Designing a minibinder against a DUF222 protein

The target was a DUF222 domain-containing protein from Georgenia ruanii, and the sequence used may represent just one of its domains.

Target sequence: MESAATQPATPSEELVTADPPADEPIDDAAICTAYGDVLTILENADLGLDDGRMAEQEHEGWYQLATRVLDRLPSSGGGAVRDAIADLQDVAPAIPSGAGEDPAGVRSTEWYAAEEVLGAACDDLGVPLAINVFTGG

The site combined helical surface, rich in acidic side chains, with a largely hydrophobic loop near the target's C-terminus. The starting design, a minibinder of 73 residues, faced it with its second and third helices.

Starting sequence: SAERLAEVLLDFLDEAIPRADPDHRAFFKKIKKKILEGNPNMEELKILAMRIKRVVAGTPFAPIHEKYLARAQ

Structure prediction before any mutation:
């Protein structure tokens, strides 16, 4: 009896009737890789500022961008990776375009505490957090 | 101890810097400056060590960094 037929439709086709859609677009390993891009933005902004290649306002802009990239990462569905992403998103909420808000949570004590938990979870998956550095020429 | 971890990280950086490509050299020099100028405490040193670990991941510097860190334990 296929009584829940309205959820995915008619119970007639053997090939398609068994699968409710899985709407998770990326798995936890991919989240680990994507968070590495958040860290890469931050590290390269720091290098650019330290090398005299950018002004403080531009550096702040890259930190603001990092909060928005972080905000796009999946944080629901449970598990150590997603729970840690949610904690990071709480510490450094996404800054809206044009708001001009200070990205104060980024690299705060609370940020590093949540990131340490994330790092351990990603290590357990065999996808350690990685940062790519560029001088920009 | 903080002194031991700082010493180990500086020893790693002194080995890595002359061997590094320009991208990693800029990063390593930045971390070295932070240790020498900032006199970081233990928590700050642990953060710096973790940032190095993530930057060297998948590079030939990773096993060198791990060798030096093992000496801090």
């Amino acid at each position: 009896m296929e009584s829940a037929a309205t959820q995915p439709a008619t119970p007639s086709e053997e090939l398609v009737t068994a699968d409710p859609p899985a709407d998770e677009p990326i798995d936890d390993a991919a989240i680990c890789t994507a968070y590495g891009d958040v860290l890469t933005i931050l590290e390269n902004a720091d290098l650019g500022l330290d090398d005299g290649r950018m002004a403080e306002q531009e550096h702040e802009g890259w930190y603001q961008l990092a909060t928005r990239v972080l905000d796009r990462l999946p944080s629901s569905g449970g598990g150590a990776v997603r729970d840690a992403i949610a904690d990071l998103q709480d510490v450094a909420p996404a800054i809206p375009s044009g708001a001009g808000e200070d990205p104060a949570g980024v690299r705060s004590t609370e940020w590093y505490a949540a990131e340490e938990v994330l790092g351990a979870a990603c290590d357990d998956l065999g996808v350690p957090l990685a940062i790519n550095v560029f001088t920009g020429g | 101890s903080a002194e031991r971890l700082a010493e180990v990280l500086l020893d790693f950086l002194d080995e890595a810097i002359p061997r590094a490509d320009p991208d990693h050299r800029a990063f390593f020099k930045k971390i070295k400056k932070k240790i020498l100028e900032g006199n970081p405490n233990m928590e700050e040193l642990k953060i710096l060590a973790m940032r190095i670990k993530r930057v060297v991941a998948g590079t030939p510097f990773a096993p060198i960094h791990e060798k030096y860190l093992a000496r801090a334990q």

All structures were predicted, and every verdict on binding was computed from them rather than measured. Each mutant was compared with the parent sequence, meaning the best design up to that point. Edits always refer to the binder.

1. Binding strength for the I47->K mutant was predicted to be lower than for the parent sequence. In helix 3, the isoleucine had packed against target Y112, and lysine kept that contact. A charged, flexible chain was probably a poorer partner for the aromatic ring than a branched hydrocarbon.

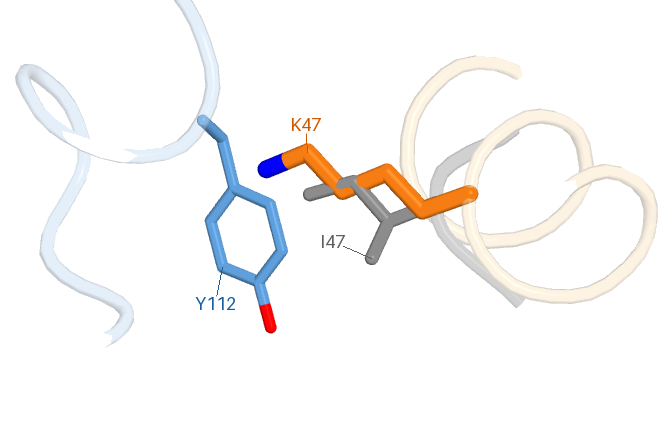
The I47->K edit beside target Y112, with the old side chain in gray, the new one in orange and target residues in blue. Only one of the repeated predictions is pictured each time, with dashes for its possible hydrogen bonds; the discussion ignores those that don't recur across predictions.

2. With F27->Q, the binder was expected to bind the target far less avidly. The phenylalanine, in helix 2, had rested against target E43, L47 and V133. Glutamine reached all three and added a hydrogen bond to E43, while binder K30 lost its salt bridge to that glutamate. The new bond apparently could not replace a broad nonpolar ring.

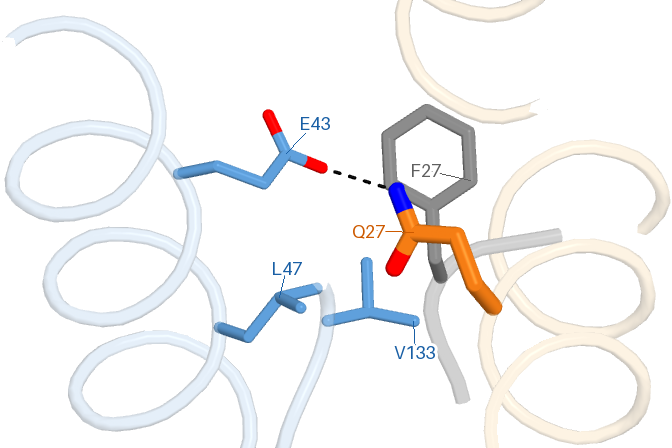
The F27->Q edit with target E43, L47 and V133.

3. When F27->L and K53->Y were introduced together, predicted binding was weakened. Leucine only grazed the three target residues that the phenylalanine had covered. In helix 3, tyrosine exchanged the lysine's salt bridge to target D123 for a hydrogen bond and packing. Either the smaller hydrophobe or the missing charge could have been responsible.

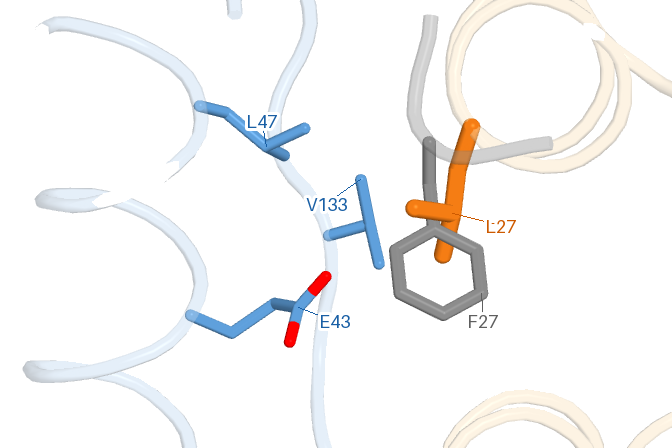
The F27->L edit with target E43, L47 and V133.

4. Modelled binding strength for the E15->Y, A26->S mutant was higher than for the parent sequence. Position 15, in helix 1, made no lasting target contact with either side chain. In helix 2, serine brushed target L47 and D51 much as alanine had, though no longer T135. These contacts did not explain the gain. Both edits were carried forward.

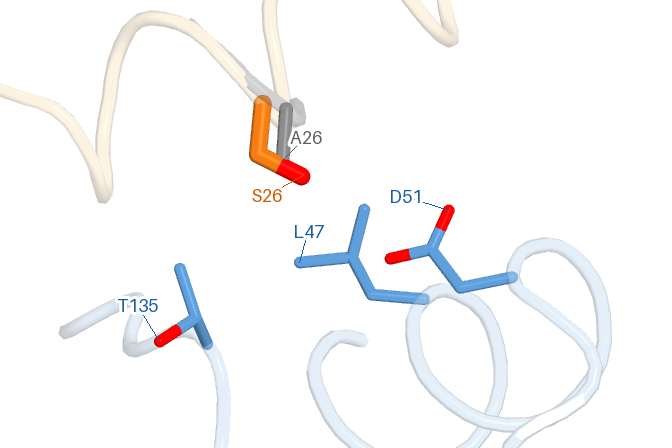
The A26->S edit with target L47, D51 and T135.

5. With D23->I, the binder was predicted to hold the target less tightly. The aspartate, in helix 2, had packed against target V133 and F134 and hydrogen-bonded to the backbone of T135. Isoleucine preserved the packing but could not form the bond, and binder F27 lost touch with target V133. Even this hydrophobic loop seemed to need a polar partner for its backbone.

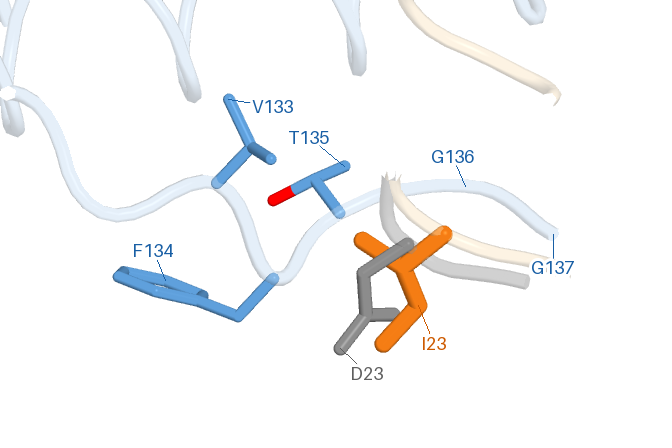
The D23->I edit beside the target loop from V133 to G137.

6. When I47->Y and V55->I entered the parent sequence, computed binding was greatly weakened. The tyrosine still lay against target Y112 and added hydrogen bonds to it and to target R107. Isoleucine, also in helix 3, kept the valine's contacts with target I131 and V133. However, binder F27 lost its packing on target E43 and V133, suggesting that added bulk at one or both positions had disturbed the fit.

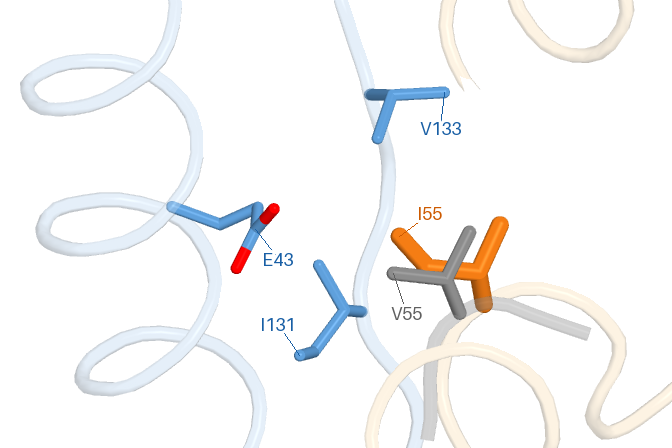
The V55->I edit with target E43, I131 and V133.

7. Predicted binding strength for the R54->Y, A57->V mutant exceeded that of the parent sequence. Tyrosine gave up the arginine's salt bridge to target E115 and packed against that residue and target L39 instead. It retained contact with target L129 and I131, including the backbone hydrogen bond to I131. In the loop after helix 3, valine reached target P128 as well as A130. Broader nonpolar coverage plausibly helped, although the two contributions could not be separated. Both edits were kept.

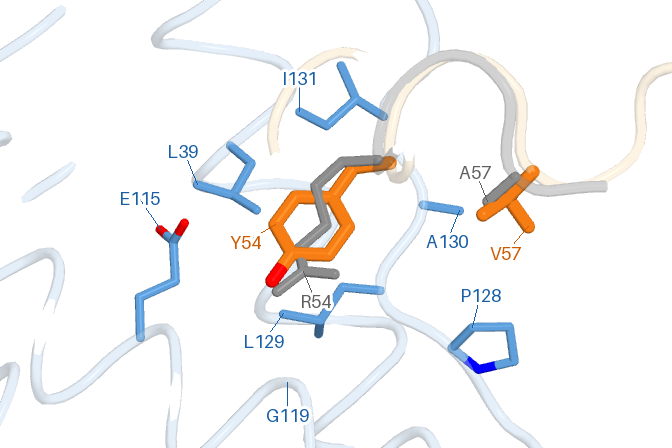
The R54->Y and A57->V edits with target L39, E115 and the loop from P128 to I131.

8. With R51->K and V57->I, the binder was expected to bind less avidly. The arginine, in helix 3, had formed salt bridges to target E43 and D46, whereas lysine reached only E43. Isoleucine touched the same target residues as valine, P128 and A130. Arginine's wider charged group may have been needed to span both acids, but its role was not tested alone.

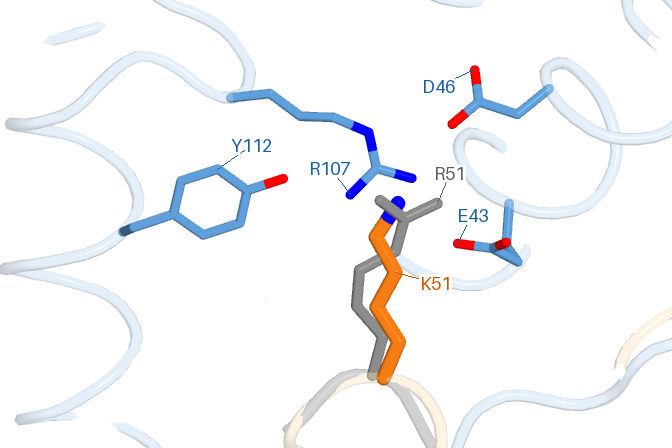
The R51->K edit with target E43, D46, R107 and Y112.

9. When S26->D and Y54->H were introduced, predicted binding was left essentially unchanged. The aspartate brought a negative charge close to target D51. Histidine preserved the tyrosine's packing on target L39, L129 and I131 and hydrogen-bonded to E115, so a smaller ring appeared serviceable. Binder K30 traded three salt bridges for one to target D51, with no evident net cost. Neither edit was retained.

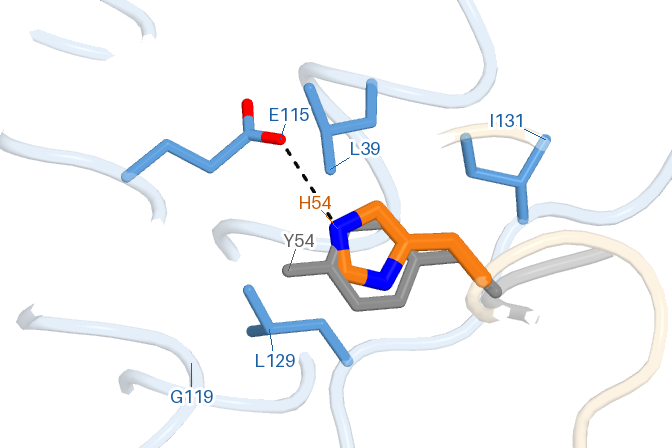
The Y54->H edit with target L39, E115, L129 and I131.

10. Computed binding strength for the V55->A mutant fell below that of the parent sequence. Valine had nestled against target I131 and V133, while alanine lost both and touched F134 instead. Binder H24 also lost contact with target V133. A methyl group was probably too small to fill this hydrophobic space.

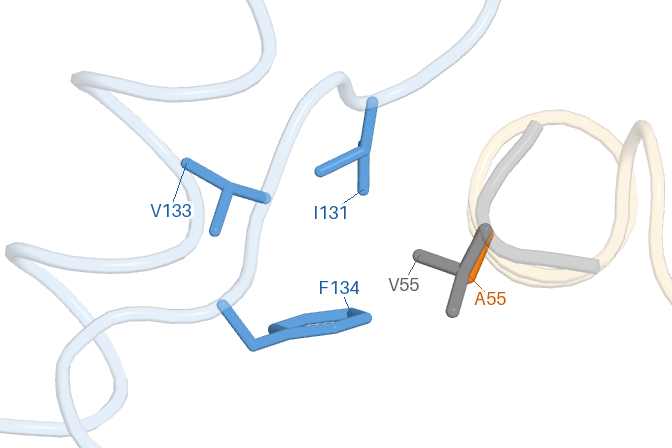
The V55->A edit with target I131, V133 and F134.

11. With I47->Y and V57->L, the binder was predicted to grip the target less well. Tyrosine kept the contact with target Y112 and both packed against and hydrogen-bonded to target R107. Leucine, like valine, lay against target P128 and A130. Both mutants carrying this tyrosine had now fared worse despite extra hydrogen bonding, which cast suspicion on it without isolating its effect.

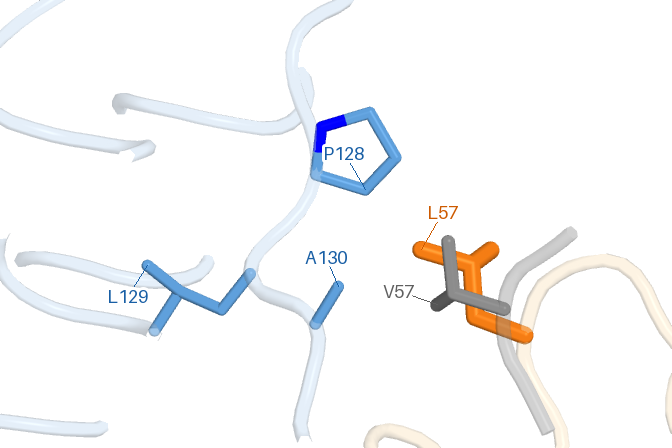
The V57->L edit with target P128, L129 and A130.

12. When Y54->V was introduced into the parent sequence, modelled binding was sharply weakened. Valine kept the backbone hydrogen bond to target I131 and still touched L39 and L129, but it no longer packed against I131 or E115. Arginine, tyrosine and histidine had all packed on target I131, so the position appeared to require reach as well as nonpolar surface.

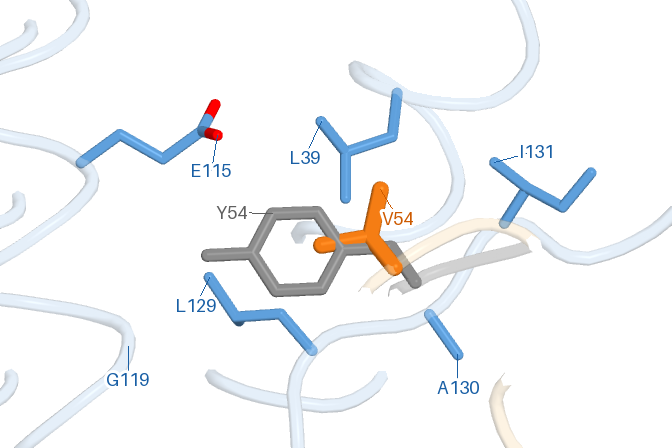
The Y54->V edit with target L39, E115, L129 and I131.

13. Predicted binding strength for the K34->Y, K53->R mutant was about level with the parent sequence. In helix 2, tyrosine gained a hydrogen bond to target D50, where lysine had made no persistent contact. Arginine maintained the salt bridge to target D123, suggesting that either basic residue could serve at position 53. The parent sequence stayed in place.

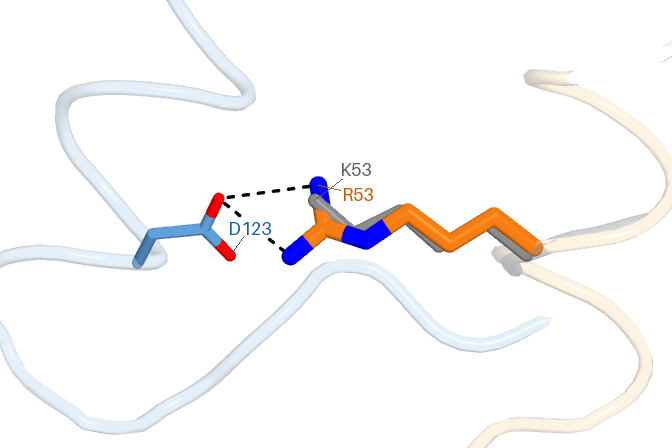
The K53->R edit with target D123.

14. With R51->F and V57->R, the binder was expected to bind far less avidly. The mutant could not be placed reliably on the target, so its contacts were unknown. Phenylalanine removed the charge that had paired with target E43 and D46, while arginine put a long, charged chain where valine had met target P128 and A130. Either mismatch might have disrupted the complex.

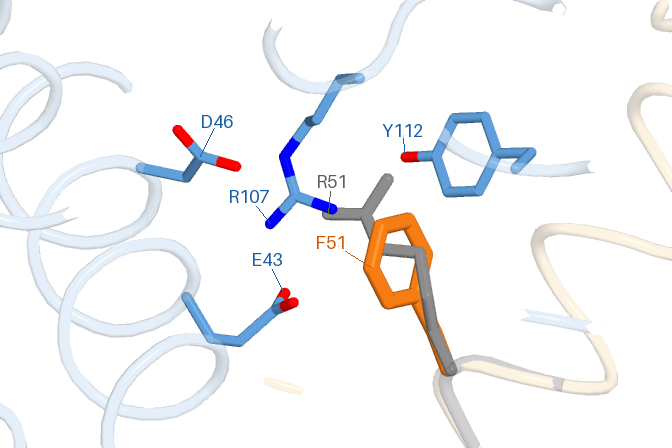
The R51->F edit, with the mutant laid onto the parent sequence's pose, beside target E43, D46, R107 and Y112.

15. When H24->Q was introduced, computed binding stayed much the same. The histidine, in helix 2, had packed against target V133, whereas glutamine formed no stable target contact. That packing therefore seemed to contribute little. The edit was not carried forward.

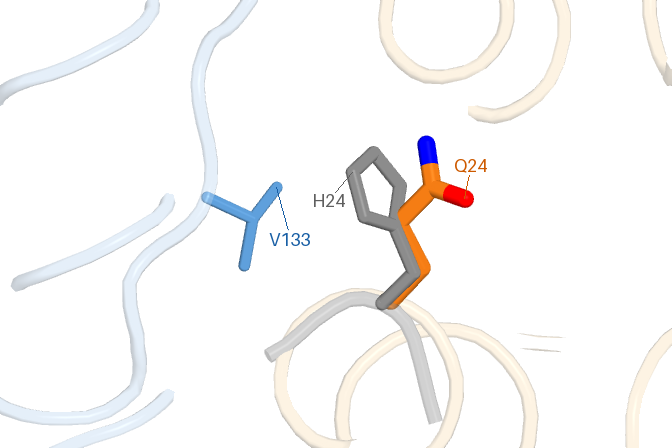
The H24->Q edit with target V133.

16. Binding strength for the K30->F mutant was predicted to be higher than for the parent sequence. The lysine, in helix 2, had formed salt bridges to target E43, D46 and D50 and packed on L47 and D50. Phenylalanine gave up the bridges and lay across target D46, L47 and D50. Meanwhile, binder K33 paired with target D50, and binder D23 gained a hydrogen bond to the backbone of target G137. Covering the target's leucine with a ring may have been worth more than the lysine's ion pairs. This mutant became the parent sequence.

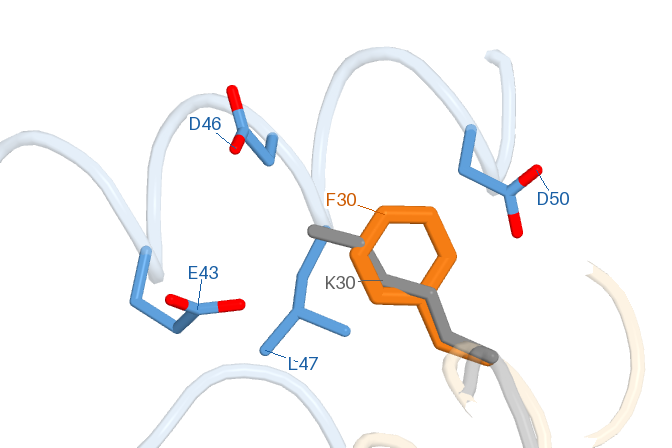
The K30->F edit with target E43, D46, L47 and D50.

17. With E43->L and V55->I, the binder was expected to bind less avidly. The binder's own E43, in helix 3, had only skimmed target T109, and leucine made no lasting contact. Isoleucine added the target's E43 to the valine's contacts with I131 and V133, while binder D23 lost its bond to target G137. Crowding at position 55 would fit both mutants containing this isoleucine, but each also carried another edit.

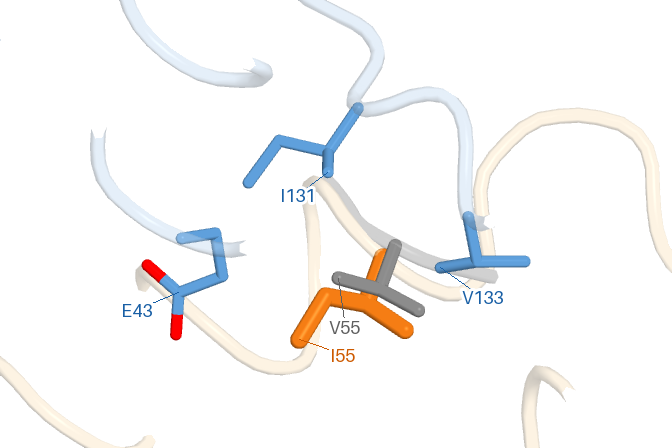
The V55->I edit with target E43, I131 and V133.

The best design overall was mutant 16, which carried E15->Y, A26->S, K30->F, R54->Y and A57->V. It was predicted to bind far better than the starting design, and its interface was modelled with confidence.

Final sequence: SAERLAEVLLDFLDYAIPRADPDHRSFFKFIKKKILEGNPNMEELKILAMRIKYVVVGTPFAPIHEKYLARAQ

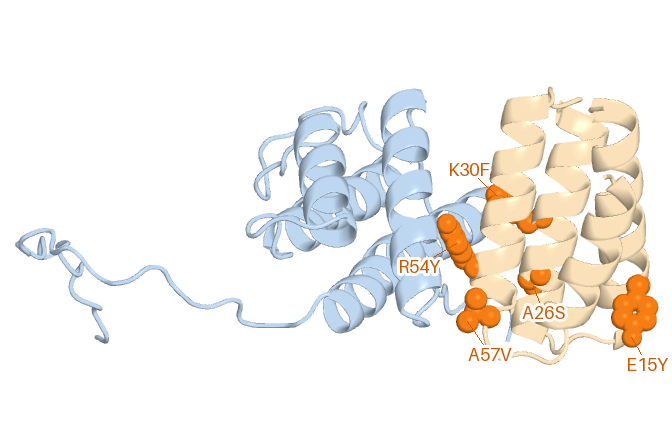
The final complex, with the target in pale blue, the binder in pale orange and side chains that differ from the start as orange spheres.

For this target, the predictions favored generous nonpolar coverage supported by a few well-placed polar groups. In binder helix 2, they favored aromatic rings at positions 27 and 30 around target L47, and aspartate at 23 to bond with the target's terminal loop. In helix 3, they favored isoleucine at 47 against target Y112, a ring at 54 reaching target L129 and I131, and valine at 55 against target I131 and V133. With less certainty, since these were changed only in pairs, they favored valine at 57 beside target P128 and A130, arginine at 51 between target E43 and D46, and a basic residue at 53 facing target D123.

The predictions argued against shrinking binder positions 54 and 55 to valine and alanine, respectively, and against glutamine at 27, lysine at 47 or isoleucine at 23. Extra bulk at 47 or 55 was also suspect. Although the site was acidic, they favored salt bridges only in selected places, and an added hydrogen bond was no guarantee of a better design.